An aspartate sat on one of the target's helices, a negative charge at a site studded with arginines. The target was a 4-oxalocrotonate tautomerase-like domain-containing protein from Vulcanimicrobium alpinum, or possibly one domain of it, and facing it was an 81-residue minibinder made of two helices joined by a loop.

Target sequence: MPFVRILHARNALSVEQKERMLQSVLDAVVSIEGEGMRTGVGVAIEEALASRDDARNCLPWVTITLIRDAQPPDARRRMIERVTEAIVAVEGEARRAQVWVGLEESIASGEWGIGGRMLTLEAMRRFKAGGNPWPEDAR

Starting binder: SEEEIQETKNLLKELRANKPKFRRAALNEIAEIKELHKSGKIPPAEARVRLRIGREGIEDGKAFHDDYISELEDELAELLS

Predicted starting complex, target first:
């Protein structure tokens, strides 16, 4: 269940660029997570007043929250690469050096809740197969 | 255990049924990007990158689903032994 936060400078993006960036980044994450995960991926753009012009050299600052150990090391590398490409596709190649992408994997499986239900590795396996993470007939 | 055997069988059934649906959905997203480009809603350079990502995702998705099916088949065989 990846969640992507894109921190950017206020007024760095037009409305049209924001809409394209949201979709471009969603597609990049889904290309790694699989099409079955599309409804479980969130992408949001957060805008802030940059404190210094030099500090804006680190914007956009992108954090991708993932369940710990849900992805093999190669998938992690591909995630960073494809999300970077998805952003550069909208902002232009000249912006590549300022795009920061990090993975936040501090929370283990079974320590995430969705609607009060625990997202265990078993639930993730069902979701990845295209099934219901929590079979409902006994609840 | 019997519960583990049944869970693995259910996952295999779901994954086999859903694999072609996931591929079809991914192809539909690529077609949508092509339409955005044709209608002038995205620049050509952006379209090239997004189409490349989509095609790579289809290839990766096939490999992932084939590997996952194989992994579940091995798990089932181990549980039944």
């Amino acid at each position: 269940m990846p969640f992507v936060r894109i921190l950017h400078a206020r007024n760095a993006l037009s409305v049209e660029q924001k809409e394209r960036m949201l979709q471009s980044v969603l597609d990049a994450v889904v290309s790694i997570e699989g099409e079955g995960m599309r409804t479980g991926v969130g992408v949001a753009i957060e805008e802030a007043l940059a404190s210094r012009d030099d500090a804006r050299n680190c914007l956009p600052w992108v954090t991708i929250t993932l369940i710990r150990d849900a992805q093999p090391p190669d998938a992690r590398r591909r995630m960073i690469e494809r999300v970077t490409e998805a952003i550069v596709a909208v902002e232009g190649e000249a912006r590549r050096a300022q795009v920061w992408v990090g993975l936040e994997e501090s929370i283990a499986s079974g320590e995430w809740g969705i609607g009060g239900r625990m997202l265990t590795l078993e639930a993730m396996r069902r979701f990845k197969a295209g099934g219901n993470p929590w079979p409902e007939d006994a609840r | 255990s019997e519960e583990e055997i049944q869970e693995t069988k259910n996952l295999l059934k779901e994954l086999r049924a859903n694999k072609p649906k996931f591929r079809r959905a991914a192809l539909n997203e690529i077609a949508e990007i092509k339409e955005l480009h044709k209608s002038g809603k995205i620049p050509p350079a952006e379209a090239r990158v997004r189409l490349r990502i989509g095609r790579e995702g289809i290839e990766d998705g096939k490999a992932f689903h084939d590997d996952y099916i194989s992994e579940l088949e091995d798990e089932l065989a181990e549980l039944l032994s």

Each mutant was built from the best design so far, the incumbent, and compared with it. All the structures and effects described here were predicted by computation, and none was tested in an experiment.

## Mutant 1: I53→E and D60→G

With I53→E and D60→G in the binder's second helix, computed binding went down sharply. I53 had rested against the target's A28 and A86, while D60 had formed salt bridges with the target's R78 and R82. The mutant could not be placed on the target with any certainty. Putting a charge against two alanines could have been costly, as could trading the salt bridges for a helix-loosening glycine, but the effects could not be separated.

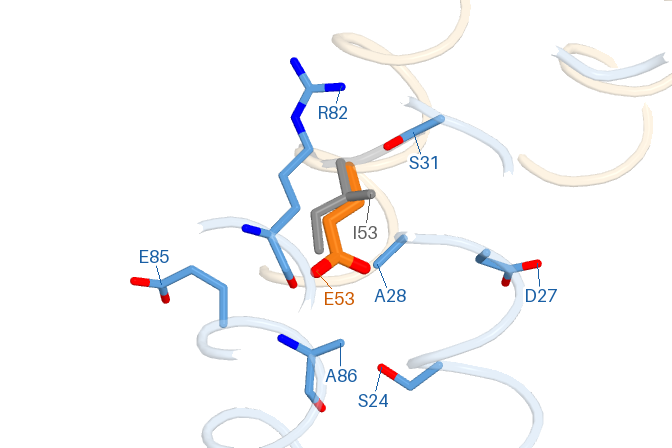
I53→E overlaid on the earlier design's pose near target A28, R82 and A86, with the old side chain in gray, the new one in orange and the target's residues in blue. Here and below, any dashes link polar atoms that lie close in one sampled model; some don't hold up in repeat predictions, and the text doesn't count them.

## Mutant 2: A26→M and Y68→K

The mutant carrying A26→M and Y68→K was expected to be a far weaker binder. The binder's A26 had only grazed target E35, whereas Y68 had hydrogen-bonded to the backbone of target R125 and leaned on K128 and A129. Again, no reliable binding arrangement emerged. Lysine may have been repelled by that positive patch, or methionine may have been too bulky for the space around position 26.

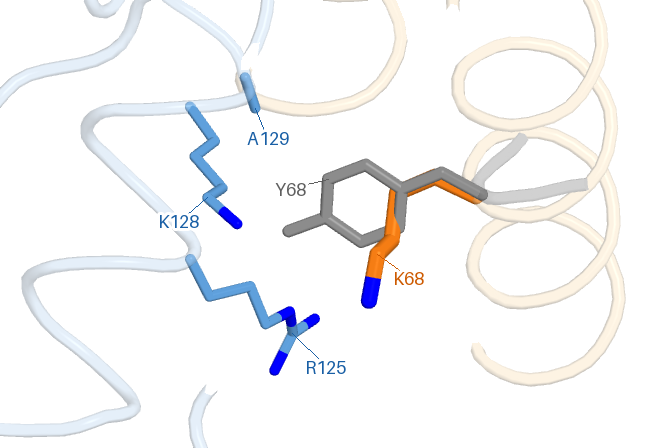
Y68→K beside the target's R125, K128 and A129.

## Mutant 3: H37→S

H37→S left computed binding about where it was. Neither histidine nor serine at this position in the binder's first helix made a lasting contact with the target, so there was probably little to gain or lose. The starting design remained the incumbent.

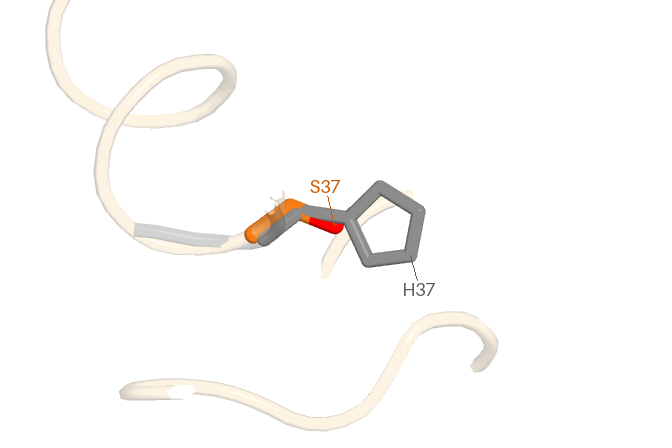
H37→S, with no target residue near enough to be drawn.

## Mutant 4: E29→R

E29→R was predicted to boost binding. The glutamate, on the binder's first helix, had lain against target R38 but also close to two like charges, the target's D27 and E35. Arginine formed a salt bridge with D27, added a hydrogen bond to target Q23 and stayed in contact with R38.

Turning repulsion into attraction at D27, together with the new hydrogen bond, apparently outweighed the cost of bringing two arginines together. This mutant became the incumbent.

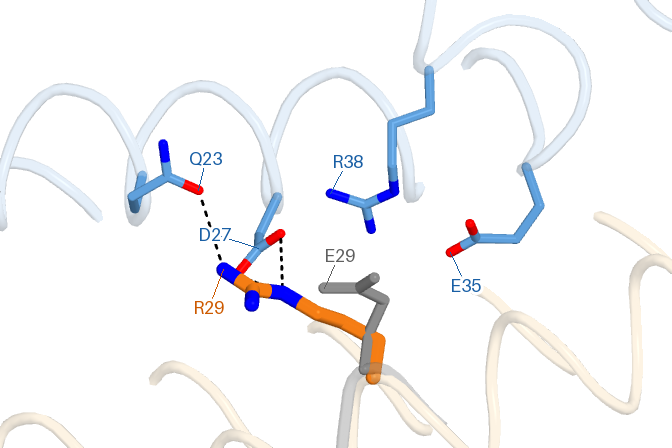
E29→R among the target's Q23, D27, E35 and R38.

## Mutant 5: L11→V

L11→V made no appreciable difference to predicted binding. The binder's leucine had pressed against target R126, while the shorter valine only brushed R125, R126 and A129. Binder Y68 also lost its contact with target A129. These contacts seemed to count for little in this design, and the substitution was not kept.

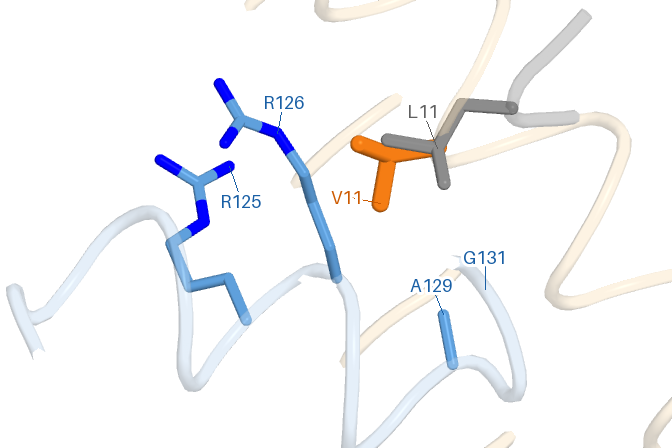
L11→V near the target's R125, R126, A129 and G131.

## Mutant 6: R52→Q

Computed binding held steady with R52→Q. The binder's R52 had formed a salt bridge with target E85 in the starting design, but in the incumbent it scarcely reached that residue. Glutamine made no persistent contact, while binder I53 picked up one with target A86. Losing so marginal a charge pair plausibly cost little, and the incumbent stayed.

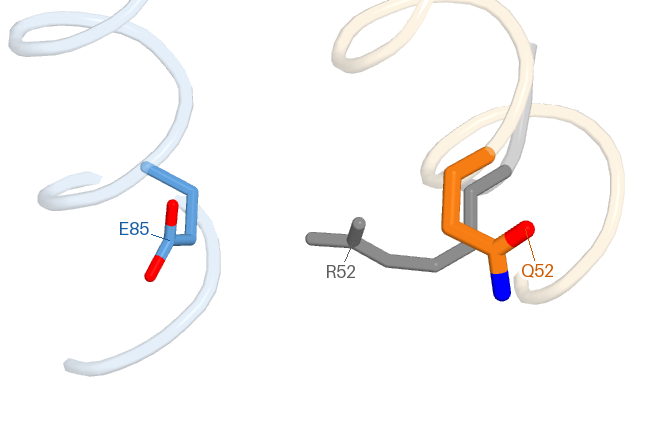
R52→Q opposite the target's E85.

## Mutant 7: A25→K and L80→E

Together, A25→K and L80→E were predicted to leave binding essentially unchanged. Lysine lay against target E35 as alanine had, without forming the salt bridge that their charges might suggest. Binder position 80 had no regular contact with the target in either form. The binder's E7 and L11 both let go of target R126, with no evident net penalty. Neither substitution was carried forward.

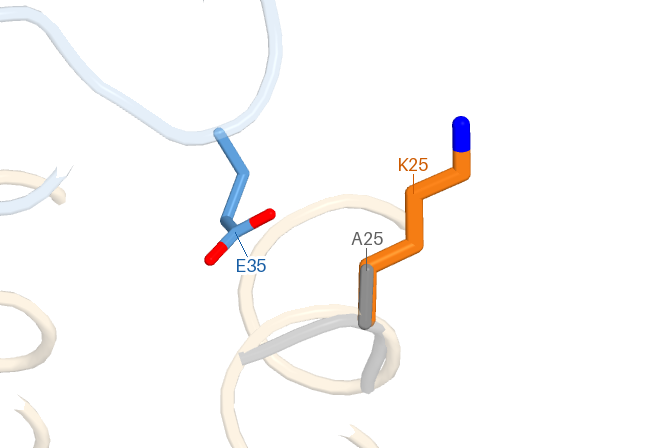
A25→K next to the target's E35.

## Mutant 8: F22→L and Y68→W

With F22→L and Y68→W, the modelled interface improved. Leucine covered the same target residues as phenylalanine: E35, G36, A129 and G130. Tryptophan kept the tyrosine's contacts with target R125 and A129 and extended to R126.

Elsewhere, binder P43 met target R20, binder R50 met target Q23, and binder H65 hydrogen-bonded to the backbone of target A129. The binder's E7 and L11 lost their contacts with target R126, as did L15 with A129. A broad indole ring is well suited to lying along arginine side chains, and the smaller leucine may have let the helices settle differently, but neither substitution was tried alone. Both joined R29 in the new incumbent.

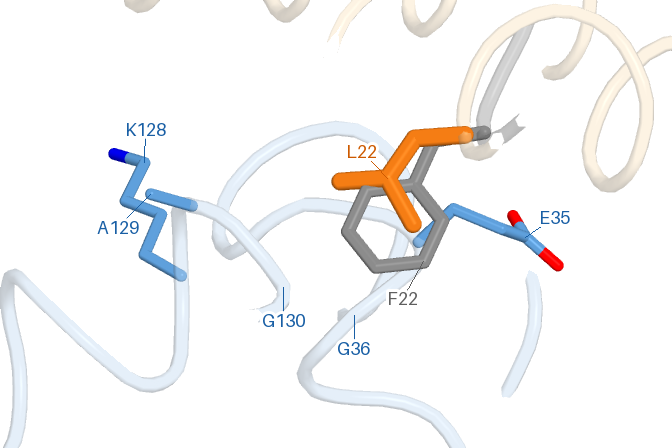
F22→L beside the target's E35, G36, A129 and G130.

## Mutant 9: R29→K and F64→E

The pair R29→K and F64→E was predicted to diminish binding. Lysine preserved the salt bridge to target D27 but lacked arginine's hydrogen bond to Q23. The binder's F64 had spread over target R125, K128 and A129, and glutamate replaced all of that with a salt bridge to K128. Binder L22 also lost target G36, and binder H65 lost its backbone hydrogen bond.

Matching charges was apparently not enough to make up for the missing packing and hydrogen bonds, although either substitution could have been responsible.

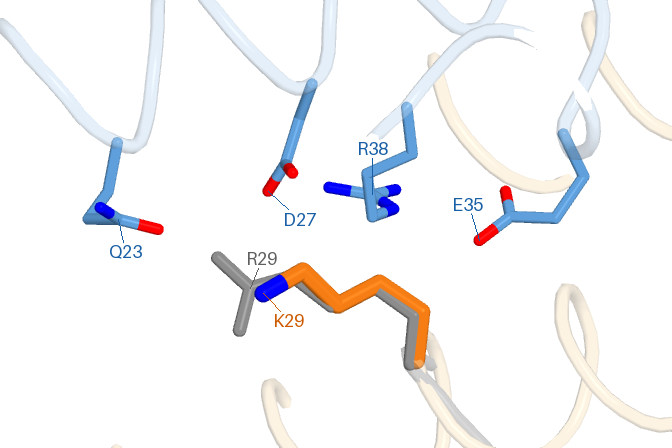
R29→K among the target's Q23, D27, E35 and R38.

## Mutant 10: V49→A and R50→F

The modelled interface deteriorated severely with V49→A and R50→F. Valine had sat against target E85 and A89, whereas alanine hardly reached A89. Phenylalanine retained the arginine's contact with target S24 but gave up Q23 and the salt bridge to D27. Among other shifts, binder R29 lost its hydrogen bond to target Q23.

A nonpolar ring was probably a poor partner for this polar patch, though trimming the valine may have contributed too.

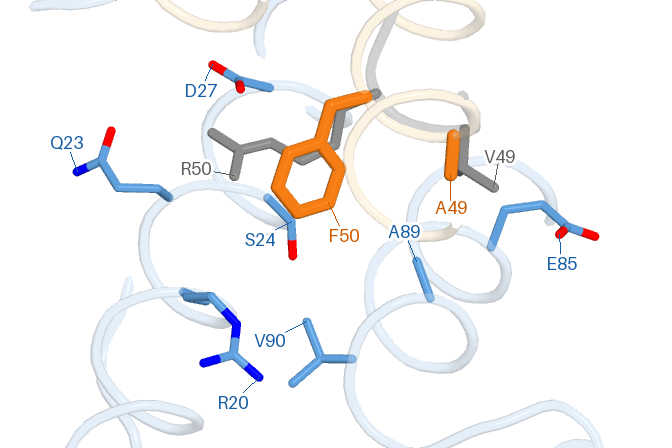
R50→F and V49→A facing the target's Q23, S24, D27, E85 and A89.

## Mutant 11: E46→Y

The E46→Y mutant was expected to bind about as well as the incumbent. Glutamate had formed a salt bridge with target R20 and touched A89. Tyrosine hydrogen-bonded to the backbone of R20 instead and lay across the target's R20, S24, A89 and V90, while binder I42 lost touch with R20. The wider packing may have roughly repaid the lost charge pair. The binder kept E46.

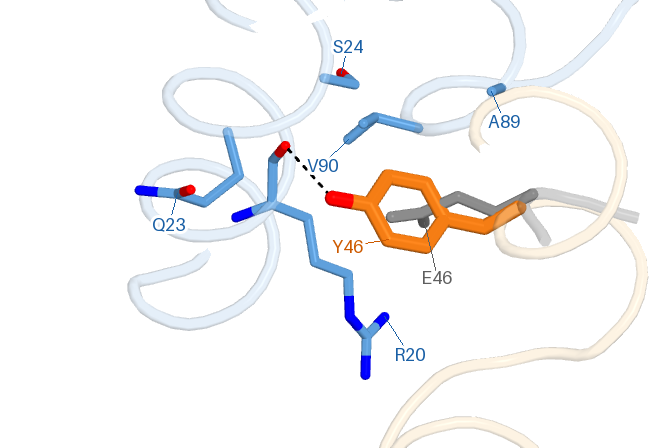
E46→Y near the target's R20, S24, A89 and V90.

## Mutant 12: L22→M

L22→M had little effect on computed binding. Methionine kept leucine's contacts with target E35, A129 and G130 but not G36, and a salt bridge appeared between binder E14 and target R126. One medium-sized hydrophobic side chain seemed to serve as well as the other, and leucine stayed.

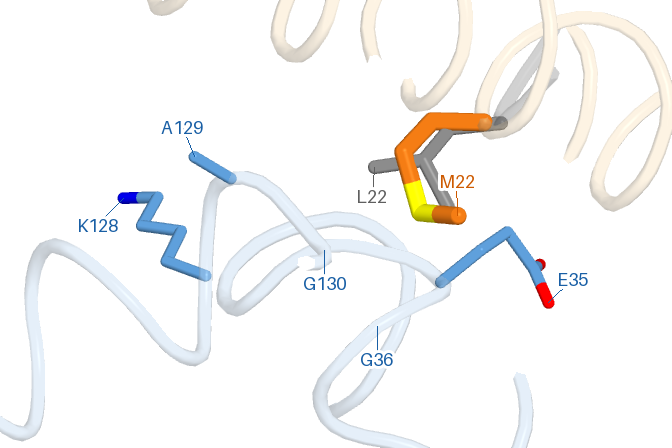
L22→M beside the target's E35, G36, A129 and G130.

## Mutant 13: E56→P

Computed binding went down with E56→P. The glutamate's salt bridge to target R82 gave way to a glancing contact, and binder D60 lost its own bridge to that arginine. Binder L22 also parted from target E35, while binder E14 gained a hydrogen bond to the backbone of target N132. Proline lacks both a charge and the backbone hydrogen that a helix relies on, so lost attraction and a distorted second helix were both plausible causes.

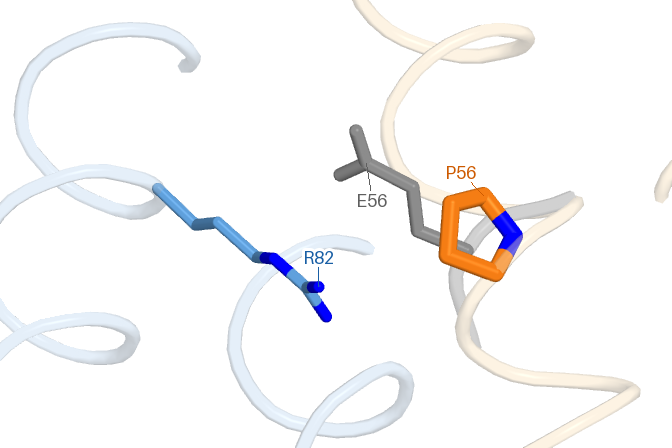
E56→P opposite the target's R82.

## Mutant 14: E46→R and E71→Q

E46→R with E71→Q was predicted to diminish binding greatly. At binder position 46, a salt bridge to target R20 became a meeting of positive charges, although the new arginine found hydrogen bonds to the backbone of target A89 and V90. The binder's loop residues I42 and P43 both came away from R20. At position 71, the salt bridge to target R125 became a hydrogen bond.

Since neutral tyrosine had been tolerated at 46, repulsion was a likelier explanation there than the mere loss of the acid. The share owed to E71→Q remained unknown.

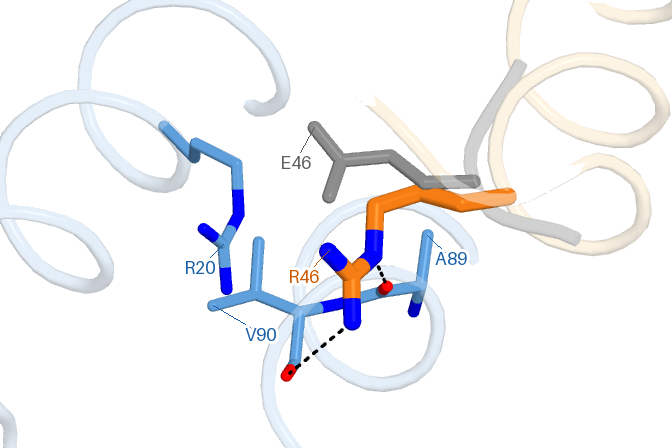
E46→R near the target's R20, A89 and V90.

## Mutant 15: H65→F

With H65→F, the modelled interface was about as good as before. Phenylalanine still rested on target A129 but could not make histidine's hydrogen bond to its backbone, and binder L22 lost contact with target G130. That hydrogen bond appeared dispensable when another ring filled the space. The incumbent was retained.

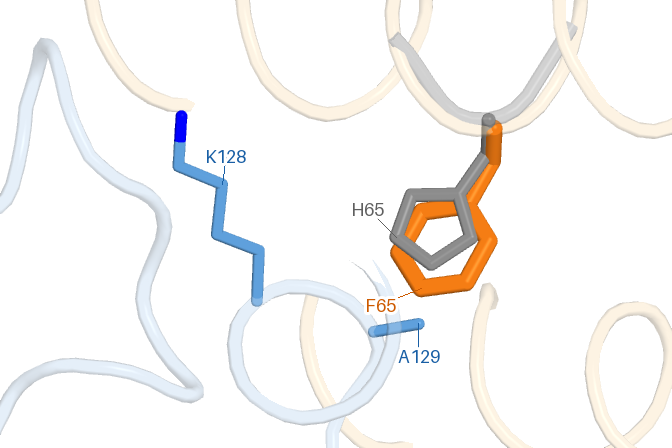
H65→F beside the target's K128 and A129.

## Mutant 16: A25→N and H65→F

Combining A25→N with H65→F left predicted binding level with the incumbent's. Phenylalanine behaved as it had alone, touching target A129 without the hydrogen bond. Asparagine took over alanine's contact with target E35 and added no polar interaction. Neither substitution was adopted.

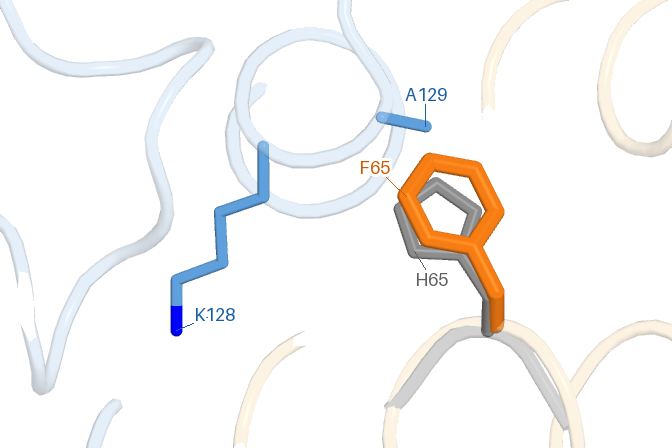
H65→F in the double mutant, with the target's K128 and A129.

## Mutant 17: A25→L and E71→D

Computed binding hardly moved with A25→L and E71→D. Leucine met target E35 just as alanine had. Aspartate, one carbon shorter than glutamate, lost the salt bridge to target R125 and found no stable partner, which suggested that this bridge was not essential. The incumbent stood.

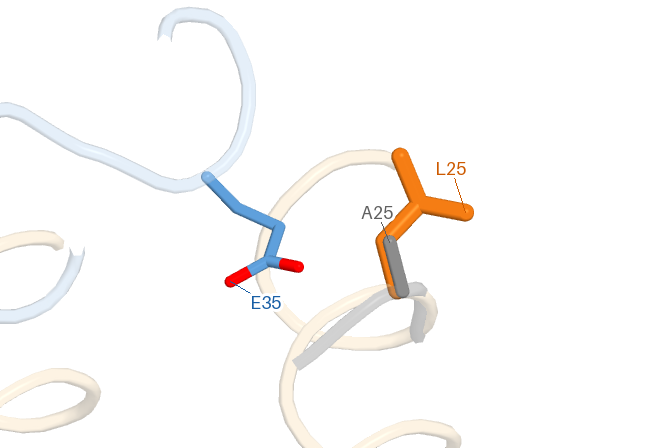
A25→L in the double mutant, next to the target's E35.

## Mutant 18: A25→L

On its own, A25→L was also predicted to be neutral for binding. The larger side chain again touched only target E35, making it unlikely that a gain from leucine had masked a loss from E71→D in the previous mutant. Alanine stayed.

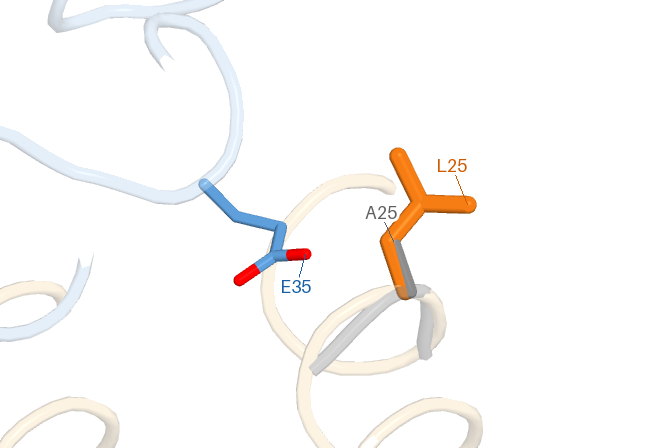
A25→L next to the target's E35.

## The final design

The best design overall was mutant 8, which carried E29→R, F22→L and Y68→W. It was expected to be a far stronger binder than the starting design, and its interface was modelled with confidence.

Final binder: SEEEIQETKNLLKELRANKPKLRRAALNRIAEIKELHKSGKIPPAEARVRLRIGREGIEDGKAFHDDWISELEDELAELLS

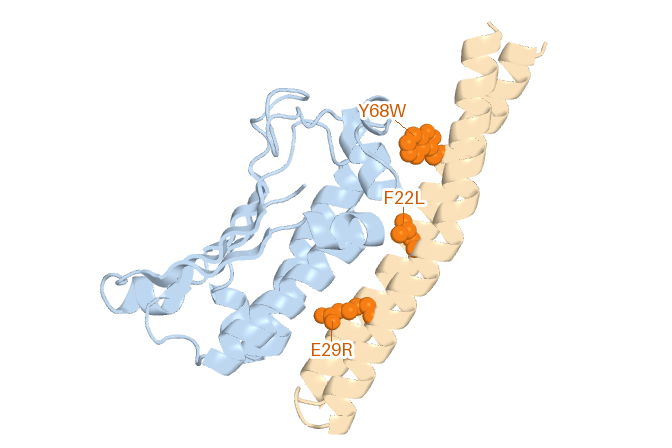
The whole final complex, with the target in pale blue, the binder in pale orange and the side chains that differ from the start as orange spheres.

## What this target wanted from a binder

Around the target's aspartate, D27, the predictions favored arginines at binder positions 29 and 50, both of which paired with the acid and reached target Q23. The evidence was cleanest at 29, where the substitution was made alone. Opposite the target's R78 and R82, they favored acids at binder positions 56 and 60 on an unbroken helix. Binder position 46, facing target R20, accepted glutamate or tyrosine.

Nonpolar contacts filled out the modelled interface. The binder's V49 and I53 covered a patch of target alanines, while rings at binder positions 64, 65 and 68 gathered on the target's stretch from R125 to A129. The favored combination there included tryptophan at 68 and leucine or methionine at 22. Binder positions 11, 25, 37, 52 and 80 tolerated the substitutions tried, as did 71 when shortened to aspartate.

The predictions argued against an acid at binder position 29 and a proline at 56. With less certainty, because the substitutions came in pairs, they also disfavored a positive charge at 46, a nonpolar ring at 50, smaller residues at 49 and 60, and charged side chains in place of the packing residues at 53, 64 and 68.